The target is a DUF4354 family protein from the Brucella/Ochrobactrum group: MYKKYFIATFVAFSSLAMAQASYAETASTNDLMIIATPKTQSATSSGYKVFFSQTFDIGVANTGATDINLDKVCFIALGDKGKTFNADTIDQKLTSGLLKSGESVKGFAAFAGSDKSIYDVRIVKASESCK

The starting antibody Fv, with its heavy (HC) and light (LC) chains each numbered sequentially, is: VH: EVQLVQSGAEVKKPGASVKVSCKASGYTLTDYNMHWVRQAPGQGLEWIGYINPFVDYTTYRRKFQGRVTMTADTSTSTVYMELSSLRSEDTAVYYCARIFGEGPSDTLEYWGQGTLVTVSS VL: DVQVTQSPSSLSASVGDRVTITCRSSYSIIGASGKNTFSWYLHKPGKAPQLLIYEASTRLSGVPDRFSGSGSGTDFTLTISSLQPEDFATYYCQQLVPDGGTFGQGTKVEIK

Modelled complex:
């Protein structure tokens, strides 16, 4: 059984933009446009637990005026009724380095849940406070 | 403790099918995914796919889609891999391998002894 | 698809030598532990493969400490600090993804 990190910080997701000027690192994810395309599904049994995973091709674009430090960014899949799913596996291009204004990066990520509801997820969002 | 014992060597003609068994002991079959990996003569290791015997879920590498079928029989603690429409390039040693037992890791810790499948005309 | 390039394809060495094998993955992939999902195996003819290293640098319990894995991102190295007679074998790296994995081509370590 591996540890999961739980990210419950974005229920009111759109409200963080107002802090951007004072705390660029903490508000920068509002300027990230994310396109997540579902690809493959998997199911893993490990020590009496079953993990269902959905892999996405992820595109991330910096639509803001300032550069964004991806080292401070994590990704969360959003399901129905505010249910969230943590990244289980992630392409490090999505979480490291500087993404300059107007630039984009592509990579993949897999998100895991305890049931098959992850397979229906279409939305991935960025967050700044998960790590 | 954990042991994976595979069926014996097979000789097949092109176009035939082969079904290799992998009997697990020392743990409950449905607790872990089982992978299949092969090695053709003079070649490296090649991943084929896996079965999750708890939910009866399979995933196969694209080149094997349509020719490979993996099944599990929990009453006998045995996983099977069937490869159809055999060609000479399917000559290989076939291994079953169980994942390492922490988290959704596909790292392969326990391996069967291997089954030689020879495809010859 | 993930591509893994392993080098060298073969090498000759003597008992006591330090041996270094490298792999490059087309992706840097991080698991839930924060470590790269990268593994190393040893394989002798007629035997089952043996897991040596997982998560780039973690030795499996019972693997001698002369084996060490290092690297992160896309570049990974297996080092055998002092080669022993039982270490003459073929070594494989593997980049893991959630629905499978890709092995390197292998490195045959032969006695000089």
């Amino acid at each position: 059984m591996y540890k999961k990190y739980f990210i419950a910080t974005f229920v009111a997701f759109s409200s963080l933009a107002m802090a951007q000027a004072s705390y660029a690192e903490t508000a920068s994810t509002n300027d990230l446009m994310i396109i997540a395309t579902p690809k493959t599904q998997s199911a893993t049994s490990s020590g009496y637990k079953v993990f269902f995973s959905q892999t996405f091709d992820i595109g991330v674009a910096n639509t803001g005026a300032t550069d964004i430090n991806l080292d401070k960014v994590c990704f969360i899949a959003l399901g129905d009724k505010g249910k969230t799913f943590n990244a289980d596996t992630i392409d490090q291009k999505l979480t490291s380095g500087l993404l300059k204004s107007g630039e984009s990066v592509k990579g993949f990520a897999a998100f895991a849940g305890s049931d098959k509801s992850i397979y229906d997820v279409r939305i991935v969002k960025a967050s700044e406070s998960c790590k | 403790e954990v042991q994976l014992v595979q069926s014996g060597a097979e000789v097949k003609k092109p176009g035939a099918s082969v079904k290799v068994s992998c009997k697990a002991s020392g743990y409950t079959l449905t607790d872990y995914n089982m992978h299949w990996v092969r090695q053709a003569p003079g070649q490296g290791l090649e991943w084929i796919g896996y079965i999750n015997p708890f939910v009866d879920y399979t995933t196969y590498r694209r080149k094997f889609q349509g020719r490979v079928t993996m099944t599990a029989d929990t009453s006998t603690s045995t996983v099977y891999m069937e490869l159809s429409s055999l060609r000479s390039e399917d000559t290989a040693v076939y291994y079953c391998a169980r994942i390492f037992g922490e988290g959704p890791s596909d790292t392969l810790e326990y391996w069967g002894q291997g089954t030689l499948v020879t495809v010859s005309s | 698809d993930v591509q893994v390039t392993q080098s060298p394809s073969s090498l000759s060495a003597s008992v006591g030598d330090r041996v270094t094998i490298t792999c490059r993955s087309s992706y840097s992939i991080i698991g839930a532990s924060g470590k790269n999902t990268f593994s190393w195996y040893l394989h002798k003819p007629g035997k089952a493969p043996q897991l040596l290293i997982y998560e780039a640098s973690t030795r499996l319990s019972g693997v001698p400490d002369r084996f060490s894995g290092s690297g992160s991102g896309t570049d990974f190295t297996l080092t055998i600090s002092s080669l022993q007679p039982e270490d003459f074998a073929t070594y494989y790296c593997q980049q893991l993804v959630p629905d499978g994995g890709t092995f390197g081509q292998g490195t045959k370590v032969e006695i000089k």

All structures and changes in binding described here are computed predictions, not laboratory measurements.

The first step, HC Y32M, replaces a CDR-H1 tyrosine that grazes the target's Ser45 and Ser46. Against the starting design, predicted binding is far worse. The variant cannot be placed reliably on the target, so contacts offer no explanation, although the ring may help shape its loop. The starting design remains the current lead.

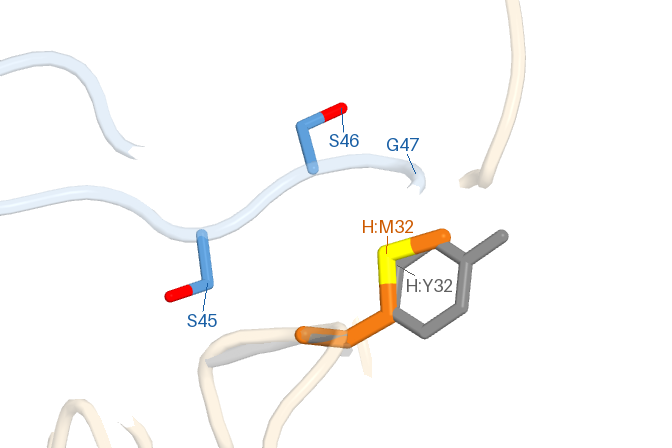
HC Y32M is laid onto the earlier pose, with the old side chain gray, the new one orange, and target Ser45, Ser46 and Gly47 blue. Only one of the repeated predictions is pictured each time, with dashes for its possible hydrogen bonds; some don't hold up in repeat predictions, and the text doesn't count them.

The next step pairs HC I99V in CDR-H3 with LC G31A in CDR-L1. The isoleucine lightly touches target Thr44, and the glycine brushes target Asp88 and Thr89. The prediction is that the pair greatly reduces binding. Again no trustworthy pose emerges, and the loss cannot be assigned to either small change. Both swaps are dropped.

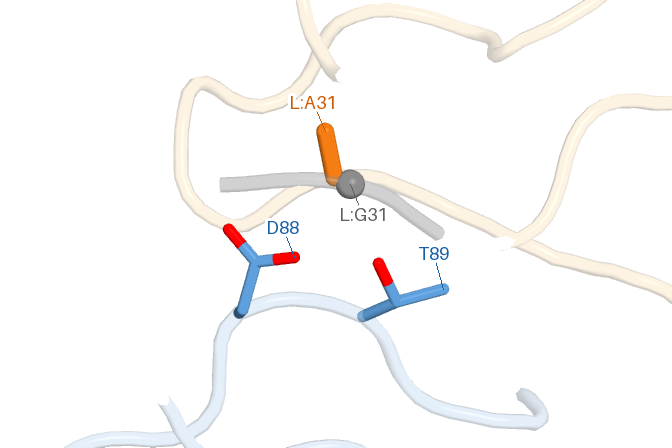
LC G31A is shown beside target Asp88 and Thr89.

HC Y57F removes the hydroxyl from a CDR-H2 tyrosine that just reaches target Gln41. The bottom line is improved predicted binding, and the variant becomes the current lead. HC Phe57 lies along the target strand at Gln41, Ser42 and Ala43. Elsewhere, HC Asn33 gains a backbone hydrogen bond with target Ser45, and HC Val55 meets target Phe52. Without a hydroxyl to accommodate, the ring may settle more easily against the strand.

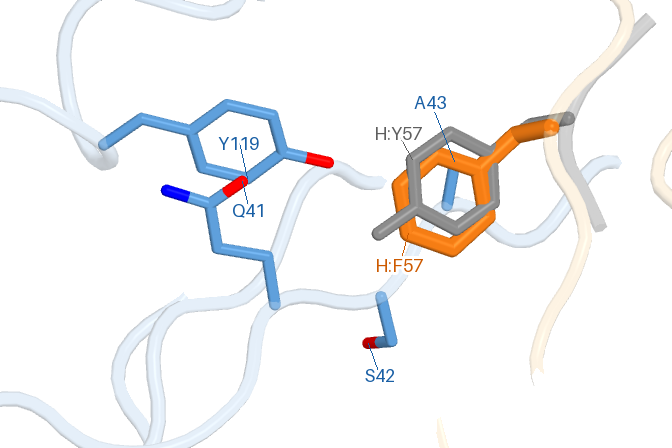
HC Y57F is shown with target Gln41, Ser42, Ala43 and Tyr119.

HC E102M and HC P104E change CDR-H3 together. HC Glu102 skims target Ser46, while HC Pro104 rests against target Phe51 and Asp88. The pair's predicted affinity trails that of the current lead, which stands. Neither new side chain holds a lasting contact, and HC Gly101 loses its hydrogen bond to target Ser46, although HC Asp31 gains contact with target Gly47. Repulsion between HC Glu104 and target Asp88 may contribute.

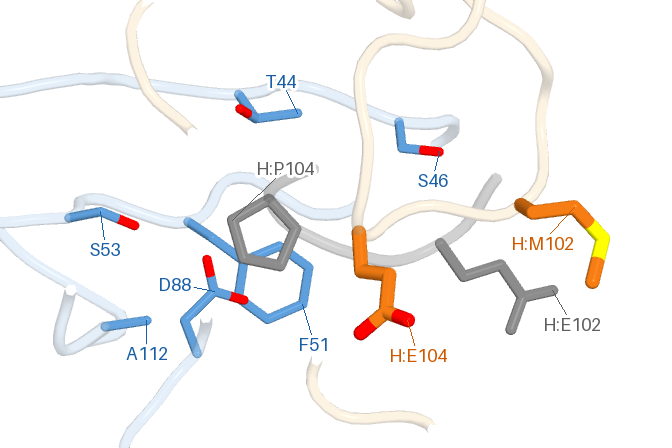
HC P104E and HC E102M appear with target Thr44, Ser46, Phe51 and Asp88.

HC G101E adds a side chain to a CDR-H3 glycine whose backbone hydrogen-bonds to target Ser46. Compared with the current lead, it is predicted to bind worse and is set aside. The bond gives way to a glancing contact, HC Pro104 leaves target Phe51, and LC Tyr27 leaves target Phe108. Glycine's small size or flexibility probably lets this loop sit close.

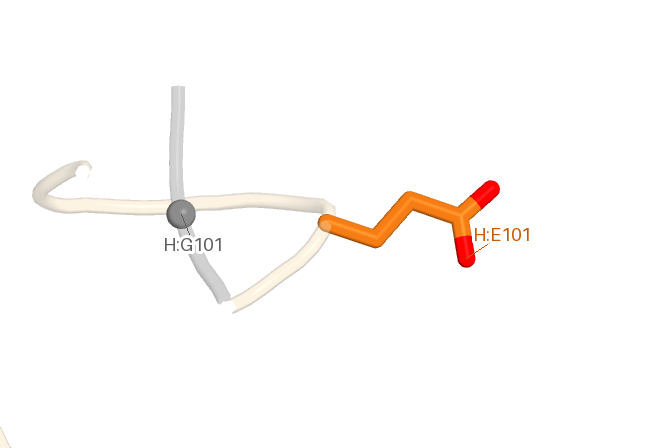
HC G101E is shown with the old binder laid onto the new pose and no target residue near enough to draw.

HC Y32I comes next, together with HC P104R. In the current lead, the tyrosine lies against target Ser46 and Gly47, and the proline against target Phe51 and Asp88. The predicted call is reduced binding, so neither is kept. HC Arg104 retains target Phe51 and forms a salt bridge with Asp88, and LC Asp99 gains a hydrogen bond to target Thr40. HC Ile32, however, only grazes target Ser45 and Gly47. The lost aromatic packing may outweigh the new polar contacts.

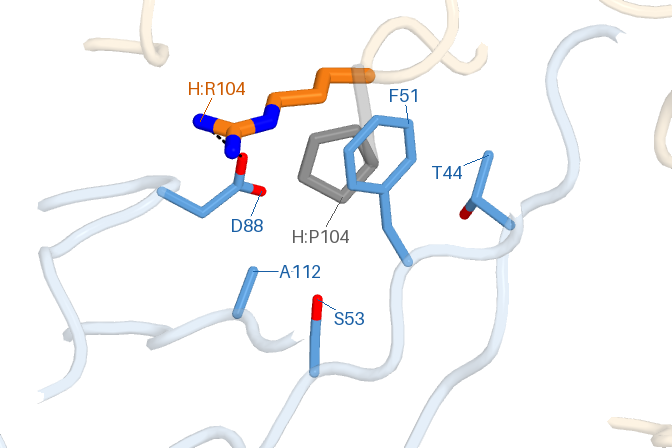
HC P104R is shown among target Thr44, Phe51, Ser53, Asp88 and Ala112.

LC P98L alters a CDR-L3 proline seated on target Thr89 and Ala110. On balance, predicted binding is essentially unaffected, and proline stays. The leucine keeps target Ala110 and exchanges Thr89 for Ser53, apparently an even trade between two nonpolar side chains.

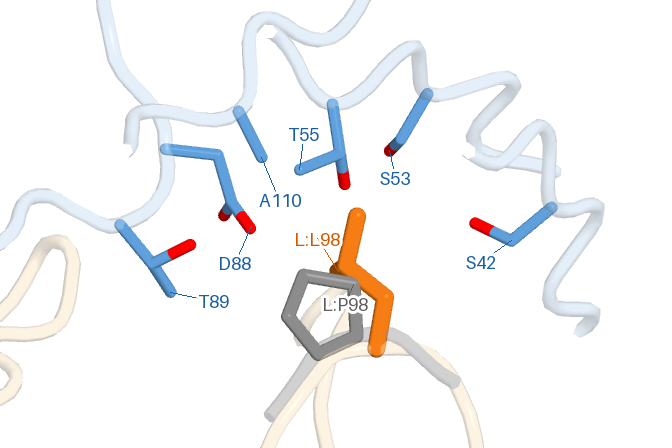
LC P98L appears with target Ser53, Thr55, Thr89 and Ala110.

HC F54W enlarges a CDR-H2 ring resting on target Val50, while LC G31P replaces the glycine beside target Asp88 and Thr89. Their computed affinity falls short of the current lead's, and both are discarded. Each position keeps its contacts, and LC Asp99 gains a hydrogen bond to target Thr55, so the contacts do not explain the decline. The indole's bulk or proline's restricted backbone could be responsible.

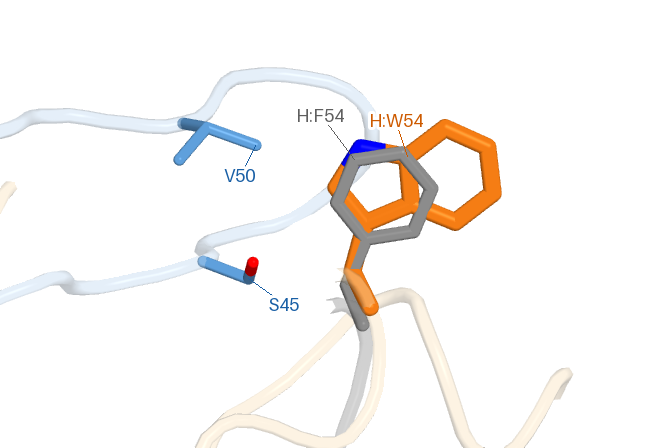
HC F54W is shown near target Ser45 and Val50.

HC F57Y restores the hydroxyl on the ring lying along target Gln41 to Ala43. With it comes LC A32V, at a CDR-L1 alanine whose backbone pairs with that of target Asp88. Relative to the current lead, modelled binding is worse, and neither swap is retained. HC Tyr57 hydrogen-bonds to the target's Gln41 backbone and still touches Ser42 and Ala43. LC Val32 keeps the backbone bond and adds packing against target Asp88. The result fits the earlier preference for phenylalanine over tyrosine, though the valine may share the cost.

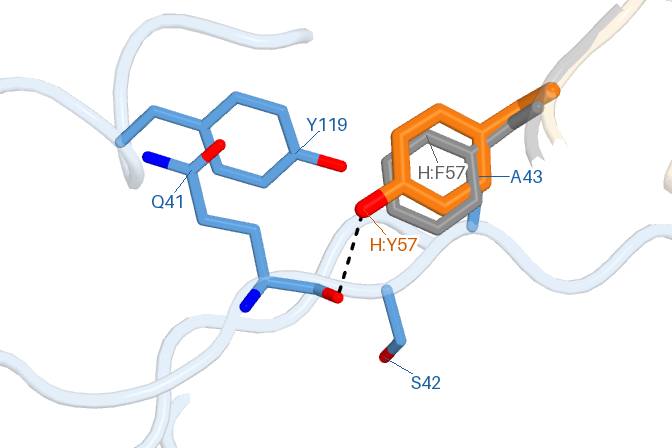
HC F57Y is drawn with target Gln41, Ser42, Ala43 and Tyr119.

HC Y32L and HC I99N replace two residues that press on target Ser46, the tyrosine also covering Gly47. The pair is predicted to reduce binding, leaving the current lead in place. HC Leu32 only skims target Ser45 to Gly47. HC Asn99 hydrogen-bonds to the backbone of target Ser45, but HC Asn33 loses its own backbone bond there. Looser packing along this stretch is a plausible cause, despite a new contact between LC Val97 and target Phe108.

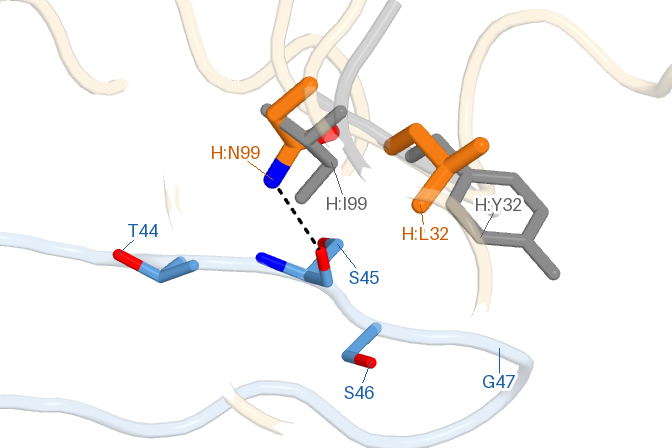
HC Y32L and HC I99N appear beside target Thr44, Ser45, Ser46 and Gly47.

HC P104I and LC G31R both act near target Asp88. The proline lies against it and target Phe51, while the glycine brushes it and target Thr89. The upshot is improved predicted binding, and both swaps enter the current lead. HC Ile104 keeps the proline's partners, and LC Arg31 forms a salt bridge with target Asp88. LC Ala32 also closes on that aspartate, and HC Asp31 on target Gly47. Charge pairing beside preserved nonpolar packing is a likely reason, but neither swap can be credited alone.

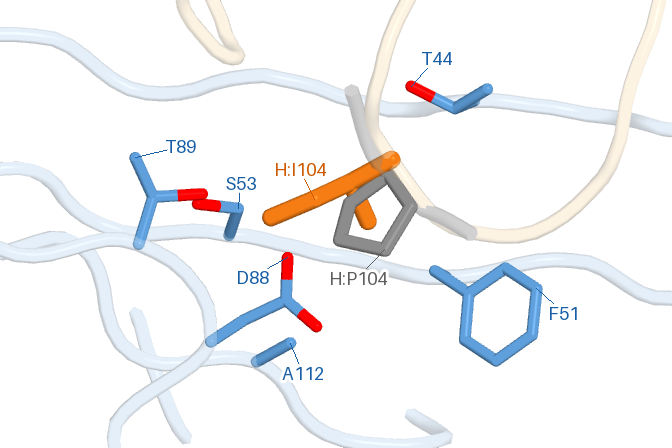
HC P104I is shown among target Phe51, Ser53, Asp88 and Ala112.

LC S33D changes a CDR-L1 serine with no lasting target contact. Its expected affinity roughly equals that of the current lead, so serine remains. The aspartate finds no partner either, which probably explains why its charge is tolerated.

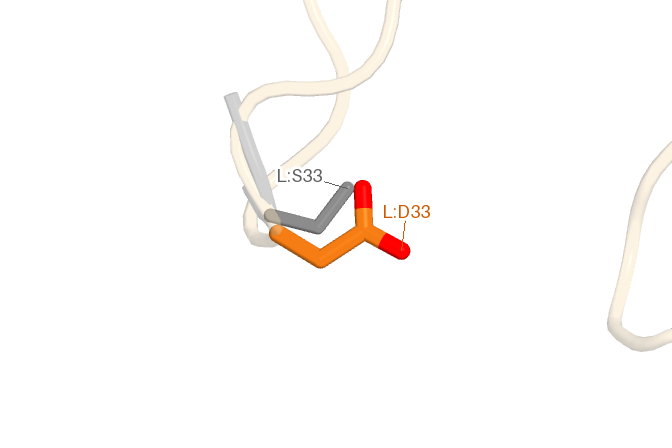
LC S33D is shown with no target residue close enough to draw.

HC D31E lengthens a CDR-H1 aspartate that rests on target Gly47 and makes backbone hydrogen bonds with Ser46 and Gly47. Against the current lead, predicted binding is about equivalent, and the swap is not adopted. Of those contacts, only the bond to target Gly47 survives. HC Asn33 loses its backbone pairing with target Ser45 and HC Ile104 leaves target Asp88, while a new hydrogen bond from LC Arg31 to target Thr89 may compensate.

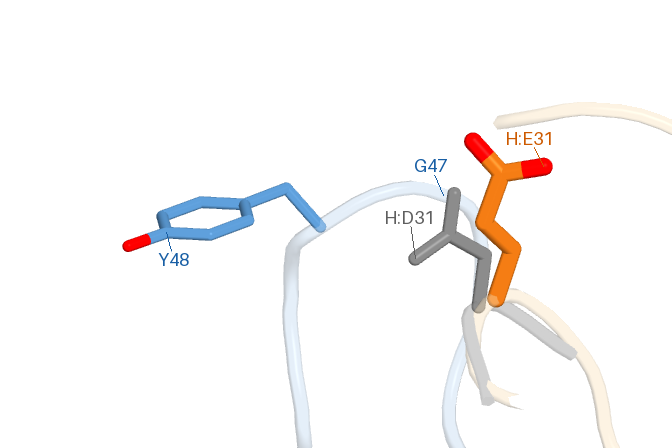
HC D31E appears next to target Gly47 and Tyr48.

HC S105Y replaces a CDR-H3 serine that has no consistent partner on the target. The predicted call is enhanced binding, making this variant the current lead. HC Tyr105 both lies against target Thr89 and hydrogen-bonds to it, and LC Ile29 gains contacts from target Thr89 to Asp91. The longer side chain probably spans a gap that serine cannot. This seems to outweigh the loss of HC Asn33's backbone pairing with target Ser45, and of packing by HC Asn52 on target Ala43 and LC Ala32 on target Asp88.

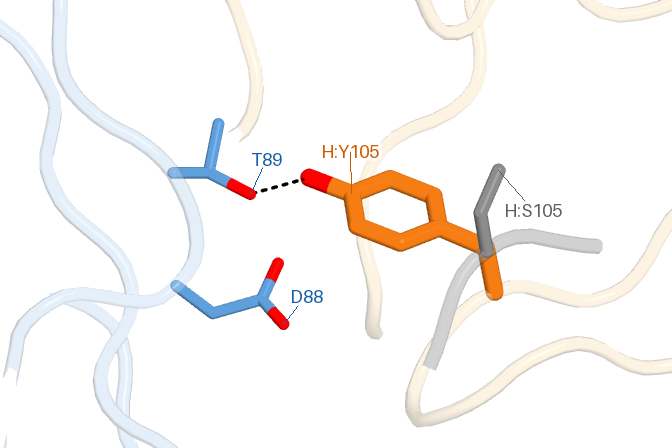
HC S105Y is shown beside target Asp88 and Thr89.

LC D99N neutralizes a CDR-L3 aspartate that touches and hydrogen-bonds to target Thr40. The net result is little change in predicted binding, and aspartate stays. Asparagine preserves both interactions, suggesting that the charge is dispensable. Elsewhere, the HC Ile104 backbone gains a hydrogen bond to target Thr44.

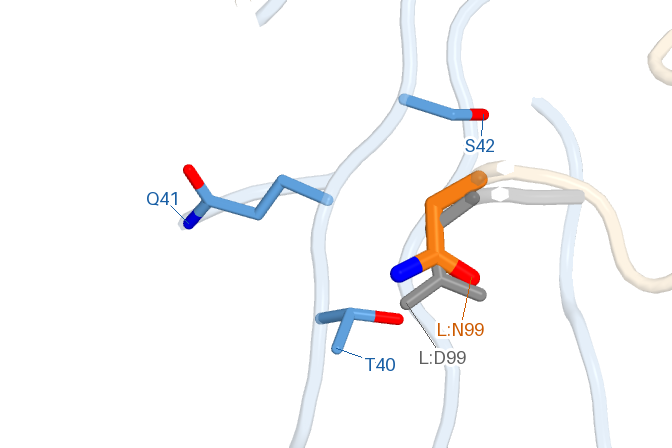
LC D99N is drawn with target Thr40, Gln41 and Ser42.

HC F54Y and HC Y105D alter the rings that meet target Val50 and Thr89, respectively. Their predicted affinity trails the current lead's by a wide margin, and both are dropped. HC Tyr54 still rests on target Val50, but HC Asp105 holds no stable contact. HC Ile104 leaves target Ser53, and LC Ile29 leaves target Thr89 and Ile90, although packing appears at target Ala43, Asp88 and Gln92. Trading a ring for a negative charge near target Asp88 is a plausible cause, but the added hydroxyl at HC 54 may also matter.

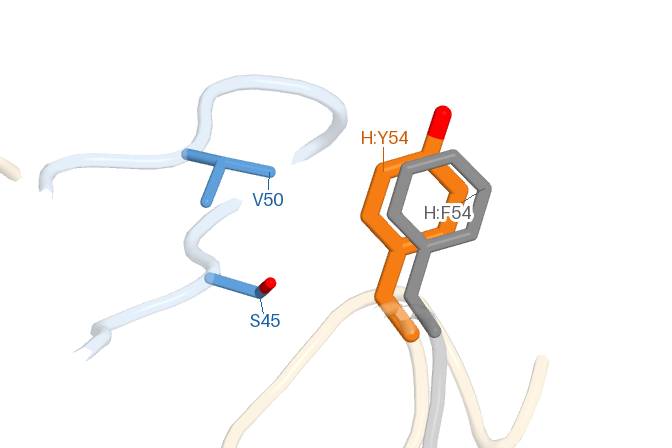
HC F54Y is shown near target Ser45 and Val50.

HC F57E puts an acid in place of the ring covering target Gln41, Ser42, Ala43 and Tyr119. Compared with the current lead, computed binding is about the same, so phenylalanine is retained. HC Glu57 forms a salt bridge with target Lys116 and both touches and hydrogen-bonds to target Tyr119. Further contacts form at target Ser42, Thr44 and Ser45, while LC Ile29 loses target Ile90. Polar bonds to these helical residues apparently stand in for the ring's packing on the strand.

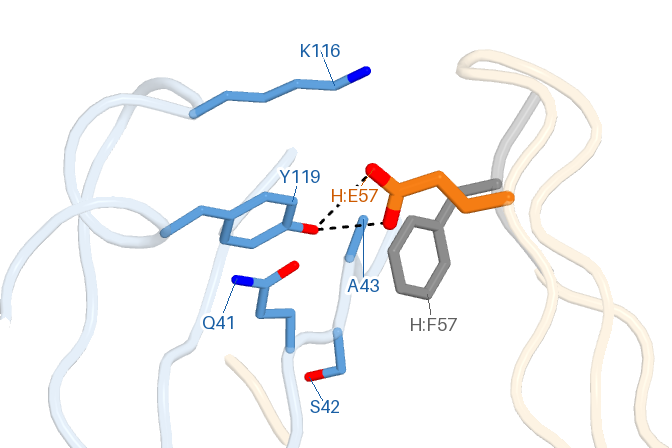
HC F57E appears with target Gln41, Ser42, Ala43, Lys116 and Tyr119.

The best design overall carries HC Y57F, HC P104I, HC S105Y and LC G31R, and is predicted to bind far better than the start: VH: EVQLVQSGAEVKKPGASVKVSCKASGYTLTDYNMHWVRQAPGQGLEWIGYINPFVDFTTYRRKFQGRVTMTADTSTSTVYMELSSLRSEDTAVYYCARIFGEGIYDTLEYWGQGTLVTVSS VL: DVQVTQSPSSLSASVGDRVTITCRSSYSIIRASGKNTFSWYLHKPGKAPQLLIYEASTRLSGVPDRFSGSGSGTDFTLTISSLQPEDFATYYCQQLVPDGGTFGQGTKVEIK

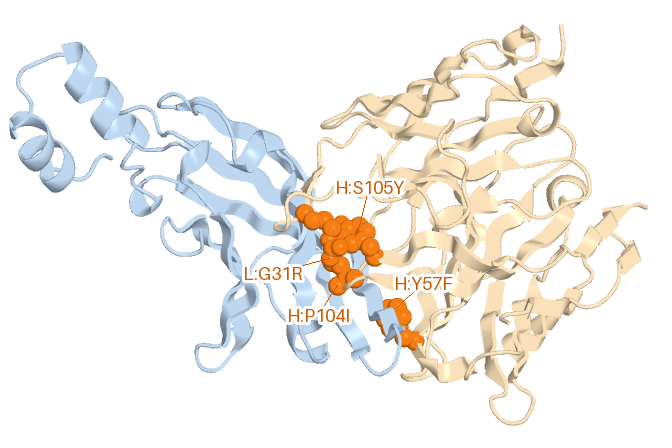
The whole final complex shows the target in pale blue and the binder in pale orange, with side chains that differ from the start as orange spheres.

The predictions favor a binder that holds two stretches of target backbone. Along target Gln41 to Gly47, HC Asp31, Asn33, Tyr50, Asn52, Gly101 and Asp106 supply hydrogen bonds. Here the preference is for tyrosine at HC 32 and glycine at HC 101, with HC Ile99 and Phe54 best left in place, though these two are changed only in pairs. HC 57 can use either phenylalanine against the strand or glutamate toward target Lys116 and Tyr119.

Along target Asp88 to Gln92, LC Ser28, Ile30 and Ala32 pair backbone to backbone. The favored side chains nearby are a tyrosine at HC 105 reaching target Thr89, and a nonpolar HC Ile104 on target Phe51 combined with a positive LC Arg31 at target Asp88. LC Tyr27, Ile29, Val97 and Pro98 cover target Phe108, and LC 99 can offer either an acid or an amide to target Thr40.

The predictions argue against aliphatic replacements at HC 32, glutamate at HC 101 and tyrosine at HC 57. On the evidence of paired swaps, they also disfavor acids at HC 104 or 105, close to target Asp88.